# A nanobody against a bacterial Rieske domain protein

The target, a Rieske domain-containing protein from a Bacteroidota bacterium: MNSRKNFINKKQVFPTDAIAKASSKPVFKFHSFIVIGTIMSIAFSFSSCKKDKVYQDIPNVSVNLALQLSLPEFASLNSVGNSVEIAGGYKGILVYHRFQNDFVAFEQACPYDPVEPNSFVEKDASGVIGEDKNCGSKFGLTDGHVINGPATKPLKQYTTDYDAGSRTLYIFN

The starting nanobody: EVQLVESGGGLVQAGESLRLSCAASGSIRNLDLIGWYRQPPGKQREGVAAIRTWDRTSYAESVKGRFAISKANAKNTVYLQMNSLRPEDTAVYYCKVPDEIQPYWGQGTQVTVSS

Computed backbone of the complex, before any changes:
């Protein structure tokens, strides 16, 4: 519903003036830089900084995992294009089988609102997009790039190293 | 179609406990996506707690250590145990299932904590 956020910011306007407000404010008042005193804009909107904790960083959590891909719980991960969720990191880790013998591991905290309790990046019905259904952001699972905002940063990744001989996928930071 | 019904709200004194229930009807495949939100008087709705697969939980900082989310799949119900309640916890509490097109919200249950 709300979204903390609204961003937008449906817009309107005040003041004034304004006594007004209200009443009457020309457009070129800003054309001329002086336009008078300014009634400002200031006030109203600065709810501002809500987006401003916008860079509340994802908390750093030590990750050092080894997944034995022969185990049944990882069977779906054996097919390219599939993914599994595992415990680890701040809000969990989404592991995606990207190419043959090539995996990527993403932190499930959304970079837009990582500490919001209801915000998680999870695969969507296509299986190749990660989505935070709380804010609506979408990310490509090949590399975590943003497909659709409000997020503007890609998914946080953990380092992976796959040993095909032992079928062990190591995930760490 | 999923329908969510919250219950368990009421008037309590500060320091007491309440347990809220969110009963889901319809397919239960989404119990792992249910989260709790609250709307304090005169404020916007805010997230409180979430539970996801593999028993992962997440909480707003203001409630960590006092609230606990849990689920009972056999009863299609998600719970919010609220301990050590404070007047600031007064709000209408909602549960929600996110959806790509339209999220499902319950109607809410009032919790009022008096000092």
């Amino acid at each position: 519903m709300n979204s903390r956020k609204n961003f937008i910011n449906k817009k309107q306007v005040f003041p004034t003036d304004a006594i007004a407000k209200a009443s009457s404010k020309p457009v070129f008042k800003f054309h001329s830089f002086i336009v008078i005193g300014t009634i400002m804009s200031i006030a109203f909107s600065f709810s501002s900084c809500k987006k401003d904790k916008v860079y509340q960083d994802i908390p750093n959590v030590s990750v050092n995992l080894a997944l034995q891909l022969s185990l049944p719980e990882f069977a779906s991960l054996n097919s390219v294009g599939n993914s599994v969720e595992i415990a680890g990191g701040y809000k969990g880790i989404l592991v995606y089988h990207r190419f043959q013998n090539d995996f990527v591991a993403f932190e499930q905290a959304c970079p837009y609102d990582p500490v919001e309790p209801n915000s998680f990046v999870e695969k969507d019905a296509s299986g190749v997009i990660g989505e935070d259904k709380n804010c609506g952001s979408k990310f490509g699972l090949t590399d975590g790039h943003v497909i659709n905002g409000p997020a503007t940063k890609p998914l946080k990744q953990y380092t992976t190293d796959y040993d095909a001989g032992s079928r062990t996928l190591y995930i760490f930071n | 179609e999923v329908q969510l019904v919250e219950s368990g709200g009421g008037l309590v004194q500060a320091g007491e406990s309440l347990r809220l229930s969110c009963a889901a009807s319809g397919s239960i495949r989404n119990l792992d996506l249910i989260g709790w939100y609250r709307q304090p008087p005169g404020k916007q709705r805010e997230g409180v707690a979430a539970i996801r697969t593999w028993d992962r939980t997440s909480y707003a900082e203001s409630v960590k250590g006092r609230f606990a989310i849990s689920k009972a799949n056999a009863k299609n119900t998600v719970y919010l145990q609220m301990n050590s309640l404070r007047p600031e916890d007064t709000a209408v509490y909602y549960c929600k299932v996110p959806d790509e097109i339209q999220p499902y919200w319950g109607q809410g249950t009032q919790v009022t904590v008096s000092s």

The site lay mostly in target loops, around Pro117, Asn118, Phe120 and Glu122, with Glu85, Lys91 and Lys133 nearby. All structures and outcomes here were computed predictions, not laboratory measurements. Residues are numbered sequentially along each chain, without an antibody numbering scheme. Every swap was in the nanobody, and each variant was compared with the reference, the best design up to that point.

(1) Swapping arginine 52 to phenylalanine in CDR2 and proline 98 to glutamate in CDR3 was expected to hurt badly. Arg52 had paired with the target's Glu122, hydrogen-bonded to its Asn118 backbone and rested on its Phe120, while Pro98 lay against target Lys133. No reliable complex emerged. Phenylalanine cannot supply arginine's polar bonds, but either swap could have been responsible.

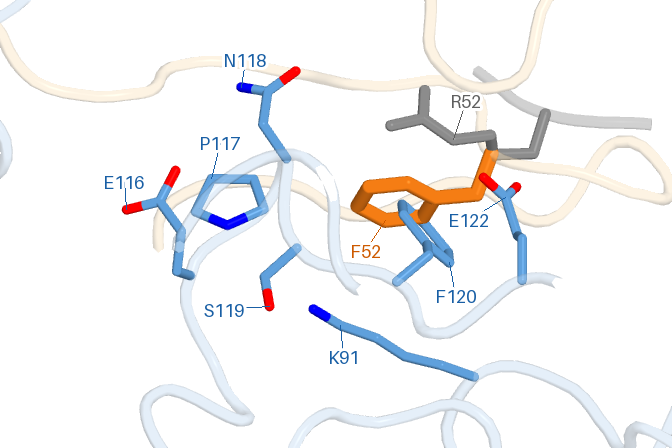
Arginine 52 to phenylalanine near target Asn118, Phe120 and Glu122, with the old side chain gray, the new one orange and the target blue. Here and below, any dashes link polar atoms that lie close in one sampled model; the text counts only contacts that most of the models share.

(2) Changing isoleucine 34 to tyrosine in CDR1 was expected to hurt. Ile34 had made no lasting contact, and the larger ring only grazed target Asn118. The nanobody shifted, its Arg52 reaching target Glu85 and its Lys96 target Asn134, so the contacts did not explain the setback.

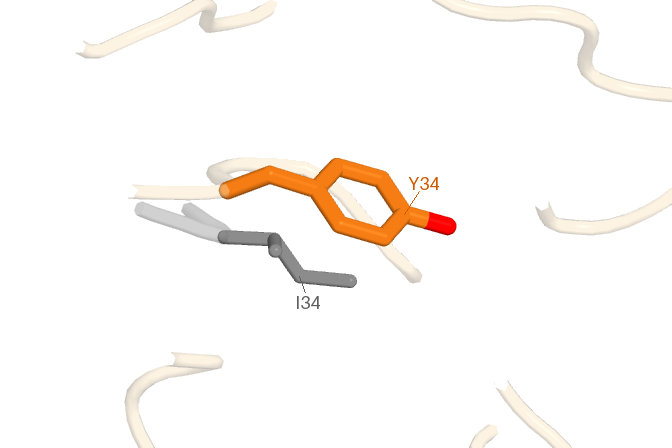
Isoleucine 34 to tyrosine, with no target residue close enough to draw.

(3) Three swaps, arginine 52 to leucine, serine 58 to proline and glutamate 100 to glutamine, were together expected to hurt greatly. Ser58 in CDR2 had hydrogen-bonded to the target's Pro117 backbone, whereas Glu100 in CDR3 had only skimmed the surface. The binder could no longer be placed with confidence, perhaps because neither leucine nor proline can donate a side-chain hydrogen bond.

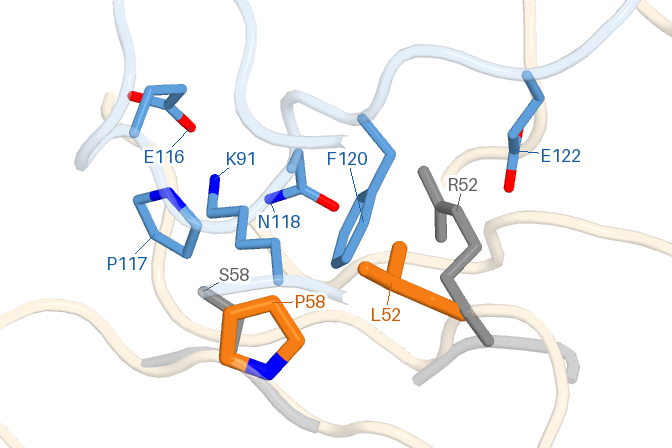
Arginine 52 to leucine and serine 58 to proline, near target Pro117, Phe120 and Glu122.

(4) Alone, proline 98 to glutamine was expected to hurt. Glutamine still lay against target Lys133, but the nanobody moved: its Arg52 lost the salt bridge to target Glu122, and its Asp32 approached that same acid. Trading attraction for repulsion probably outweighed new contacts from binder Leu33.

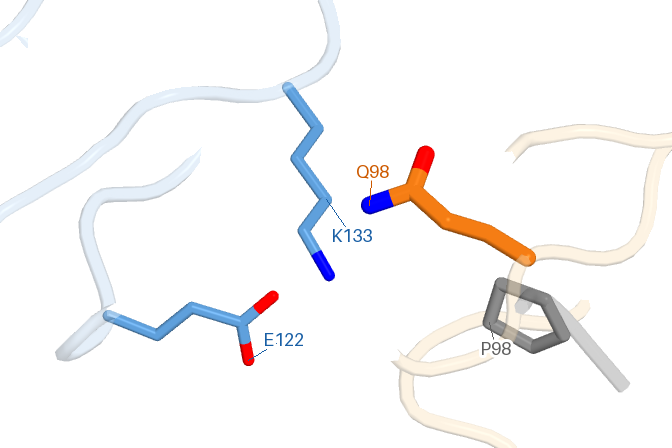
Proline 98 to glutamine, beside target Glu122 and Lys133.

(5) Replacing arginine 56 with leucine in CDR2 was expected to hurt severely. The arginine had bridged the target's Glu85 and Glu122 and hydrogen-bonded to its Gln108 and Lys91 backbone. Leucine left no dependable binding mode, suggesting that this acidic patch needed a positively charged hydrogen-bond donor.

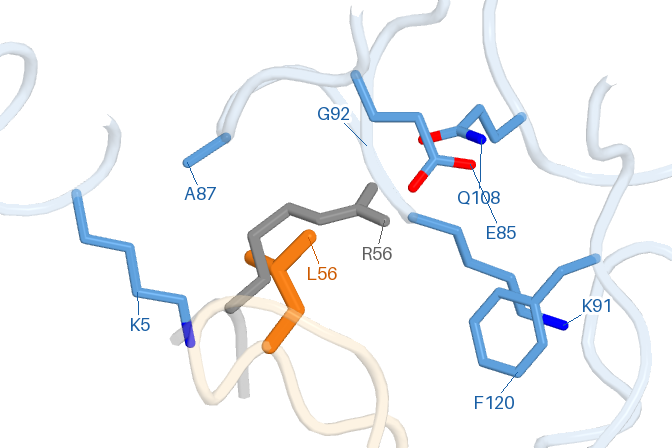
Arginine 56 to leucine, among target Glu85, Lys91 and Gln108.

(6) The single swap of arginine 52 to glycine was expected to hurt heavily. With no side chain to meet the target's Asn118, Phe120 and Glu122, the complex became uncertain. Losing this arginine was thus sufficient for a large setback, and could have accounted for variants 1 and 3.

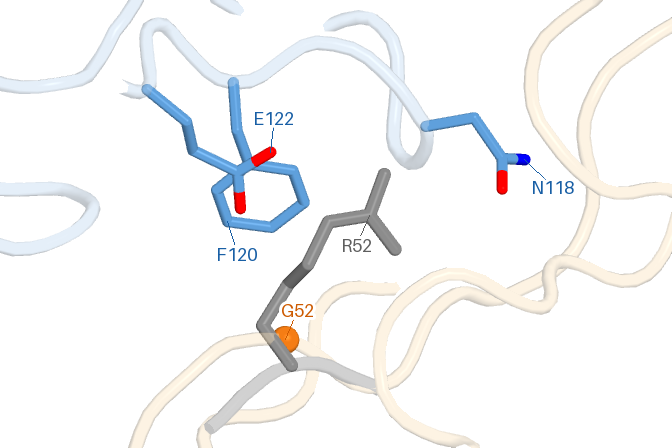
Arginine 52 to glycine, facing target Asn118, Phe120 and Glu122.

(7) Together, tyrosine 59 to valine in CDR2 and proline 98 to glutamate were expected to hurt considerably. Tyr59 had merely brushed target Pro117. Although glutamate might seem a suitable partner for target Lys133, no credible arrangement was found, and the effects of the two swaps could not be separated.

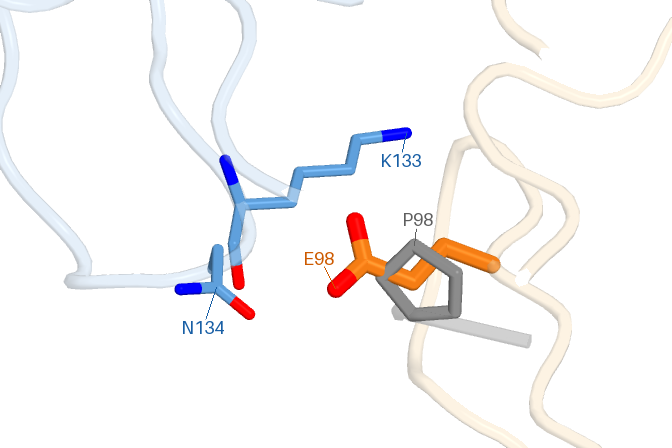
Proline 98 to glutamate, near target Lys133 and Asn134.

(8) Changing alanine 50 to threonine in CDR2 was expected to hurt sharply. Alanine's methyl group had sat against target Asn118, and with threonine the nanobody found no settled position. The spot was probably too tight for a branched side chain.

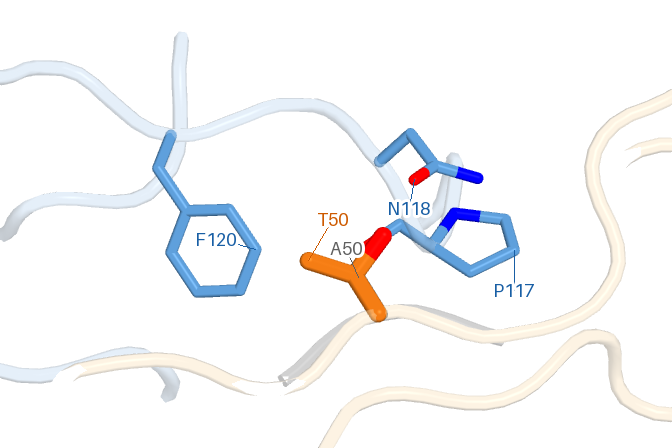
Alanine 50 to threonine, beside target Pro117, Asn118 and Phe120.

(9) The combination of serine 58 to phenylalanine, proline 98 to aspartate and glutamine 102 to tryptophan was expected to help, and became the reference. The nanobody adopted a different orientation. Phe58 gave up serine's hydrogen bond but lay against the target's Lys91, Pro117 and Phe120, whose rings and aliphatic carbons suit an aromatic partner. In CDR3, Asp98 came close to the like-charged target Glu122, and Trp102 lightly met target Arg4 and Lys133. Phe58 was a plausible source of the gain, but was never tested alone.

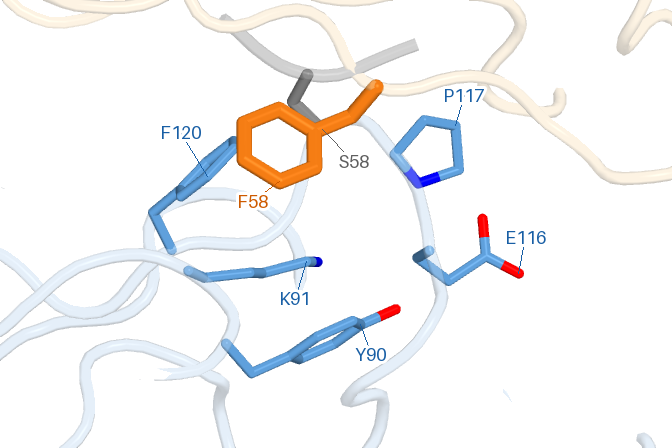
Serine 58 to phenylalanine, among target Tyr90, Lys91, Pro117 and Phe120.

(10) In CDR1, aspartate 32 to glycine with leucine 33 to serine was expected to help, and both swaps were carried forward. Asp32 had pressed against target Glu122, acid against acid, and glycine removed that charge. Ser33 gave up leucine's contact with target Asn118, kept Phe120 and hydrogen-bonded to Glu122. As the nanobody shifted, its Arg56 released target Glu85 and the Lys91 backbone, its Arg52 took up that backbone, and its Trp54 reached target Gly92. A better match around Glu122 probably contributed.

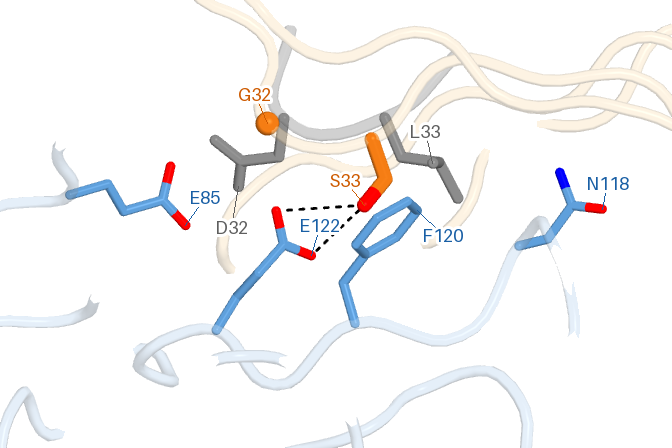
Aspartate 32 to glycine and leucine 33 to serine, near target Phe120 and Glu122.

(11) Exchanging glutamate 100 for glutamine was expected to hurt. The acid had formed a salt bridge with target Lys123, whereas the neutral amide hydrogen-bonded to target Glu85. Binder Ile101 also replaced Asp99 in a backbone bond to target Lys133. The new bonds apparently did not repay the lost charge pair.

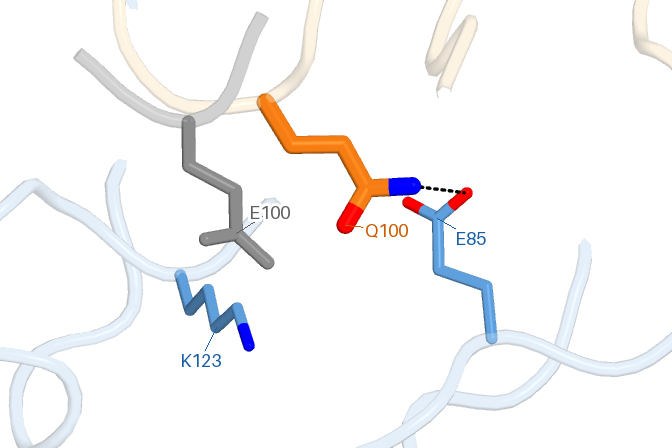
Glutamate 100 to glutamine, with target Glu85 and Lys123.

(12) Swapping phenylalanine 58 to glutamate and glutamate 100 to phenylalanine was expected to hurt badly. This put a charge where a ring had nestled among the target's Tyr90, Lys91, Pro117 and Phe120, and removed the acidic partner of its Lys123. Either mismatch might explain why no trustworthy complex formed.

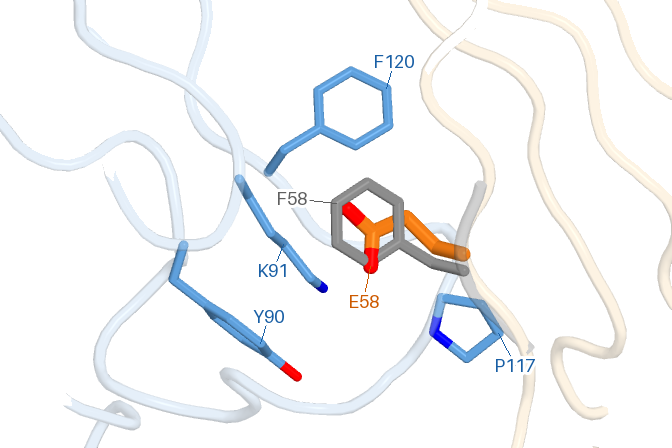
Phenylalanine 58 to glutamate, among target Tyr90, Lys91, Pro117 and Phe120.

(13) In CDR3, aspartate 99 to tyrosine was expected to hurt greatly. Asp99 had made a backbone hydrogen bond to target Lys133, but tyrosine held no persistent contact. The nanobody moved, breaking the links from its Glu100 to target Lys123 and its Val48 to target Asn118. Aspartate may have supported the loop's shape.

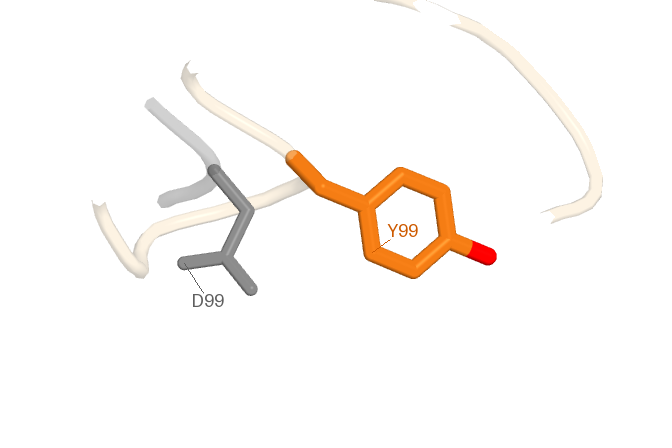
Aspartate 99 to tyrosine, with no target residue within drawing range.

(14) The pair of glycine 32 to tryptophan and aspartate 98 to lysine was expected to hurt severely, and gave no convincing complex. Lysine might have eased repulsion from target Glu122, but brought a positive charge to a position touching target Lys133. Tryptophan added bulk where glycine had just skirted target Glu85 and Glu122. Neither effect was isolated.

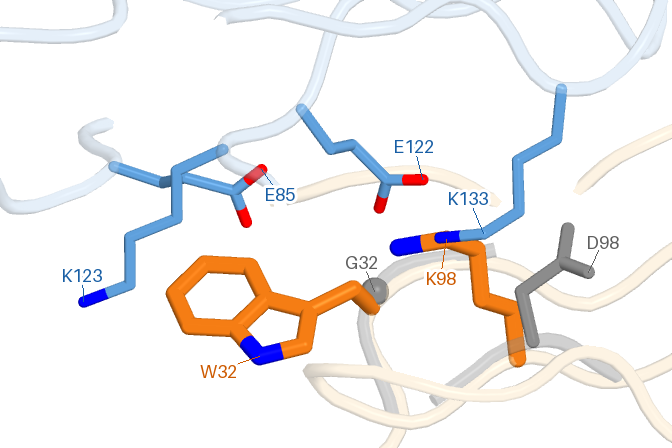
Glycine 32 to tryptophan and aspartate 98 to lysine, near target Glu85, Glu122 and Lys133.

(15) On its own, glycine 32 to valine was expected to hurt heavily. Valine pressed on target Glu122 and the nanobody shifted. Its Arg52 lost hydrogen bonds to target Gln108 and the Lys91 backbone, and its Trp54 left target Gly92. Position 32 seemed to need glycine's small size or flexibility.

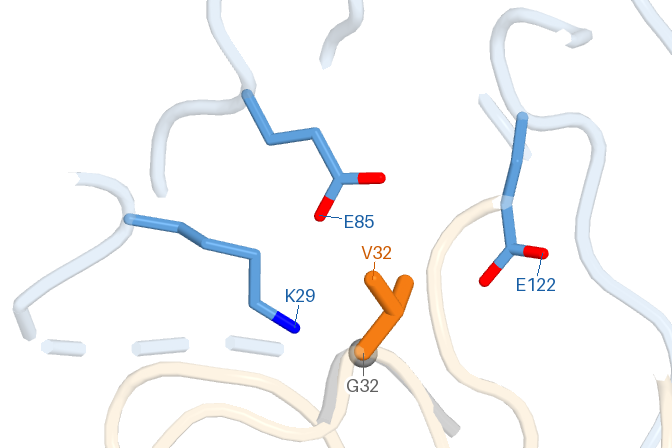
Glycine 32 to valine, beside target Glu85 and Glu122.

(16) Changing arginine 52 to glutamine and glutamate 100 to arginine was expected to hurt considerably. Arg52 had by now been bridging the target's Glu85 and Glu122, which a neutral amide cannot do, while Arg100 brought a like charge to the partner position of target Lys123. The binding mode became uncertain, plausibly for both reasons.

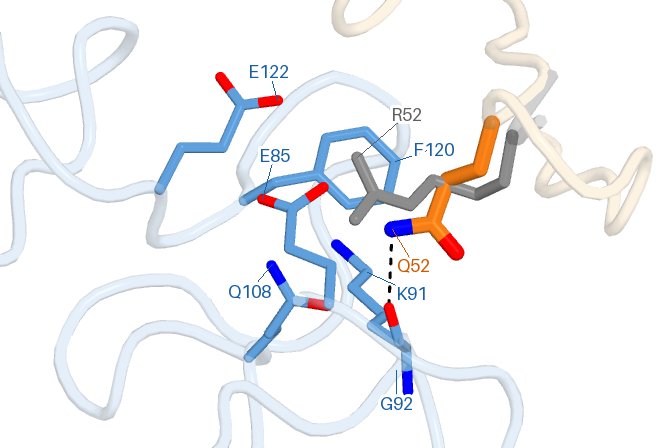
Arginine 52 to glutamine, among target Glu85, Gln108, Phe120 and Glu122.

(17) Swapping proline 103 to serine in CDR3 was expected to help, and this variant became the reference. Proline had made no stable contact, and serine only just reached target Lys133, too little to explain the gain. The nanobody did shift, so a freer backbone may have let the loop settle better.

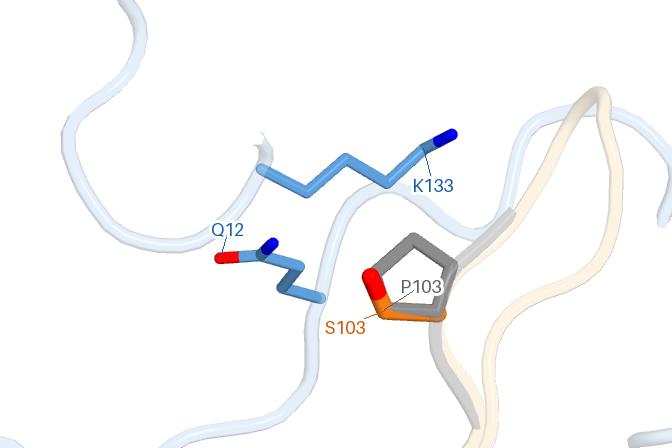
Proline 103 to serine, near target Gln12 and Lys133.

(18) On this new reference, glutamate 100 to glutamine was expected to hurt. Glu100 had paired with target Lys123 and made a backbone-to-backbone hydrogen bond with target Ala125. Glutamine instead made a backbone bond to target Lys133, and binder Arg52 lost the target's Lys91 backbone as the complex shifted. As in variant 11, the charge appeared to matter.

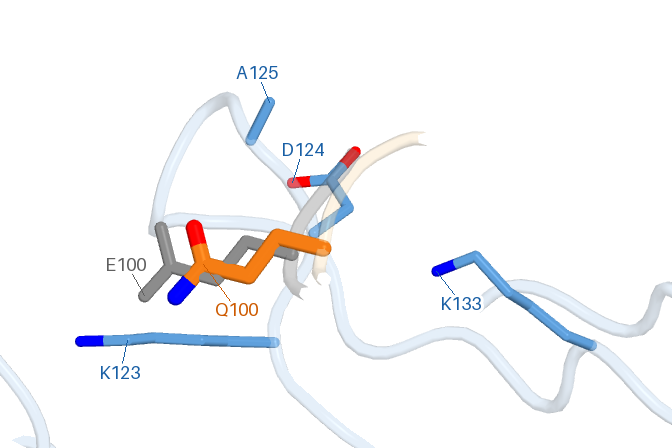
Glutamate 100 to glutamine, near target Lys123, Ala125 and Lys133.

The best design was variant 17, which carried Gly32, Ser33, Phe58, Asp98, Trp102 and Ser103. Its interface was modelled with confidence, and it was predicted to be far better than the start.

Its sequence: EVQLVESGGGLVQAGESLRLSCAASGSIRNLGSIGWYRQPPGKQREGVAAIRTWDRTFYAESVKGRFAISKANAKNTVYLQMNSLRPEDTAVYYCKVDDEIWSYWGQGTQVTVSS

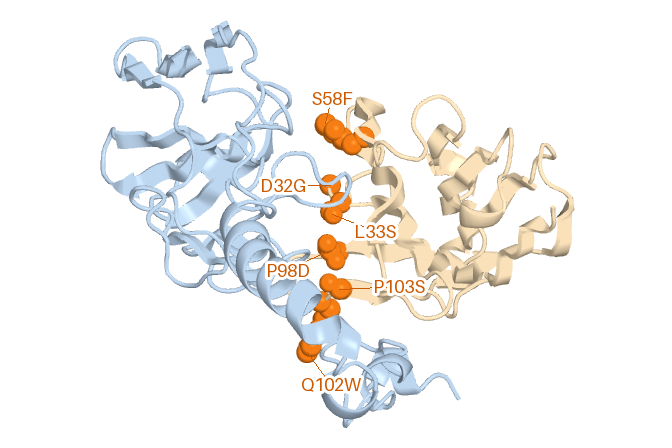
The final complex, with the target pale blue, the nanobody pale orange and side chains that differ from the start shown as orange spheres.

The predictions favored arginine at binder position 52, serving the target's Glu85, Glu122, Gln108 and Lys91 backbone. Arg56 was needed in the starting orientation but was not among the main final contacts. The favored design also set aromatic Phe58 against the target's Tyr90, Lys91, Pro117 and Phe120, and Trp54 against its Ile86, Ala87 and Gly92. Framework residues Tyr37, Val48 and Ala49 held target Asn118. In CDR3, the predictions favored aspartate at 99, whose backbone bonded to target Lys133, an acid at 100 for target Lys123, and serine over proline at 103.

They disfavored added bulk at binder positions 32, 34, 50 and 99, removal of the charge at 52 or 100, and probably an acid at 32 facing target Glu122. Binder Asp98 remained near that glutamate, however, so one such repulsion appeared tolerable.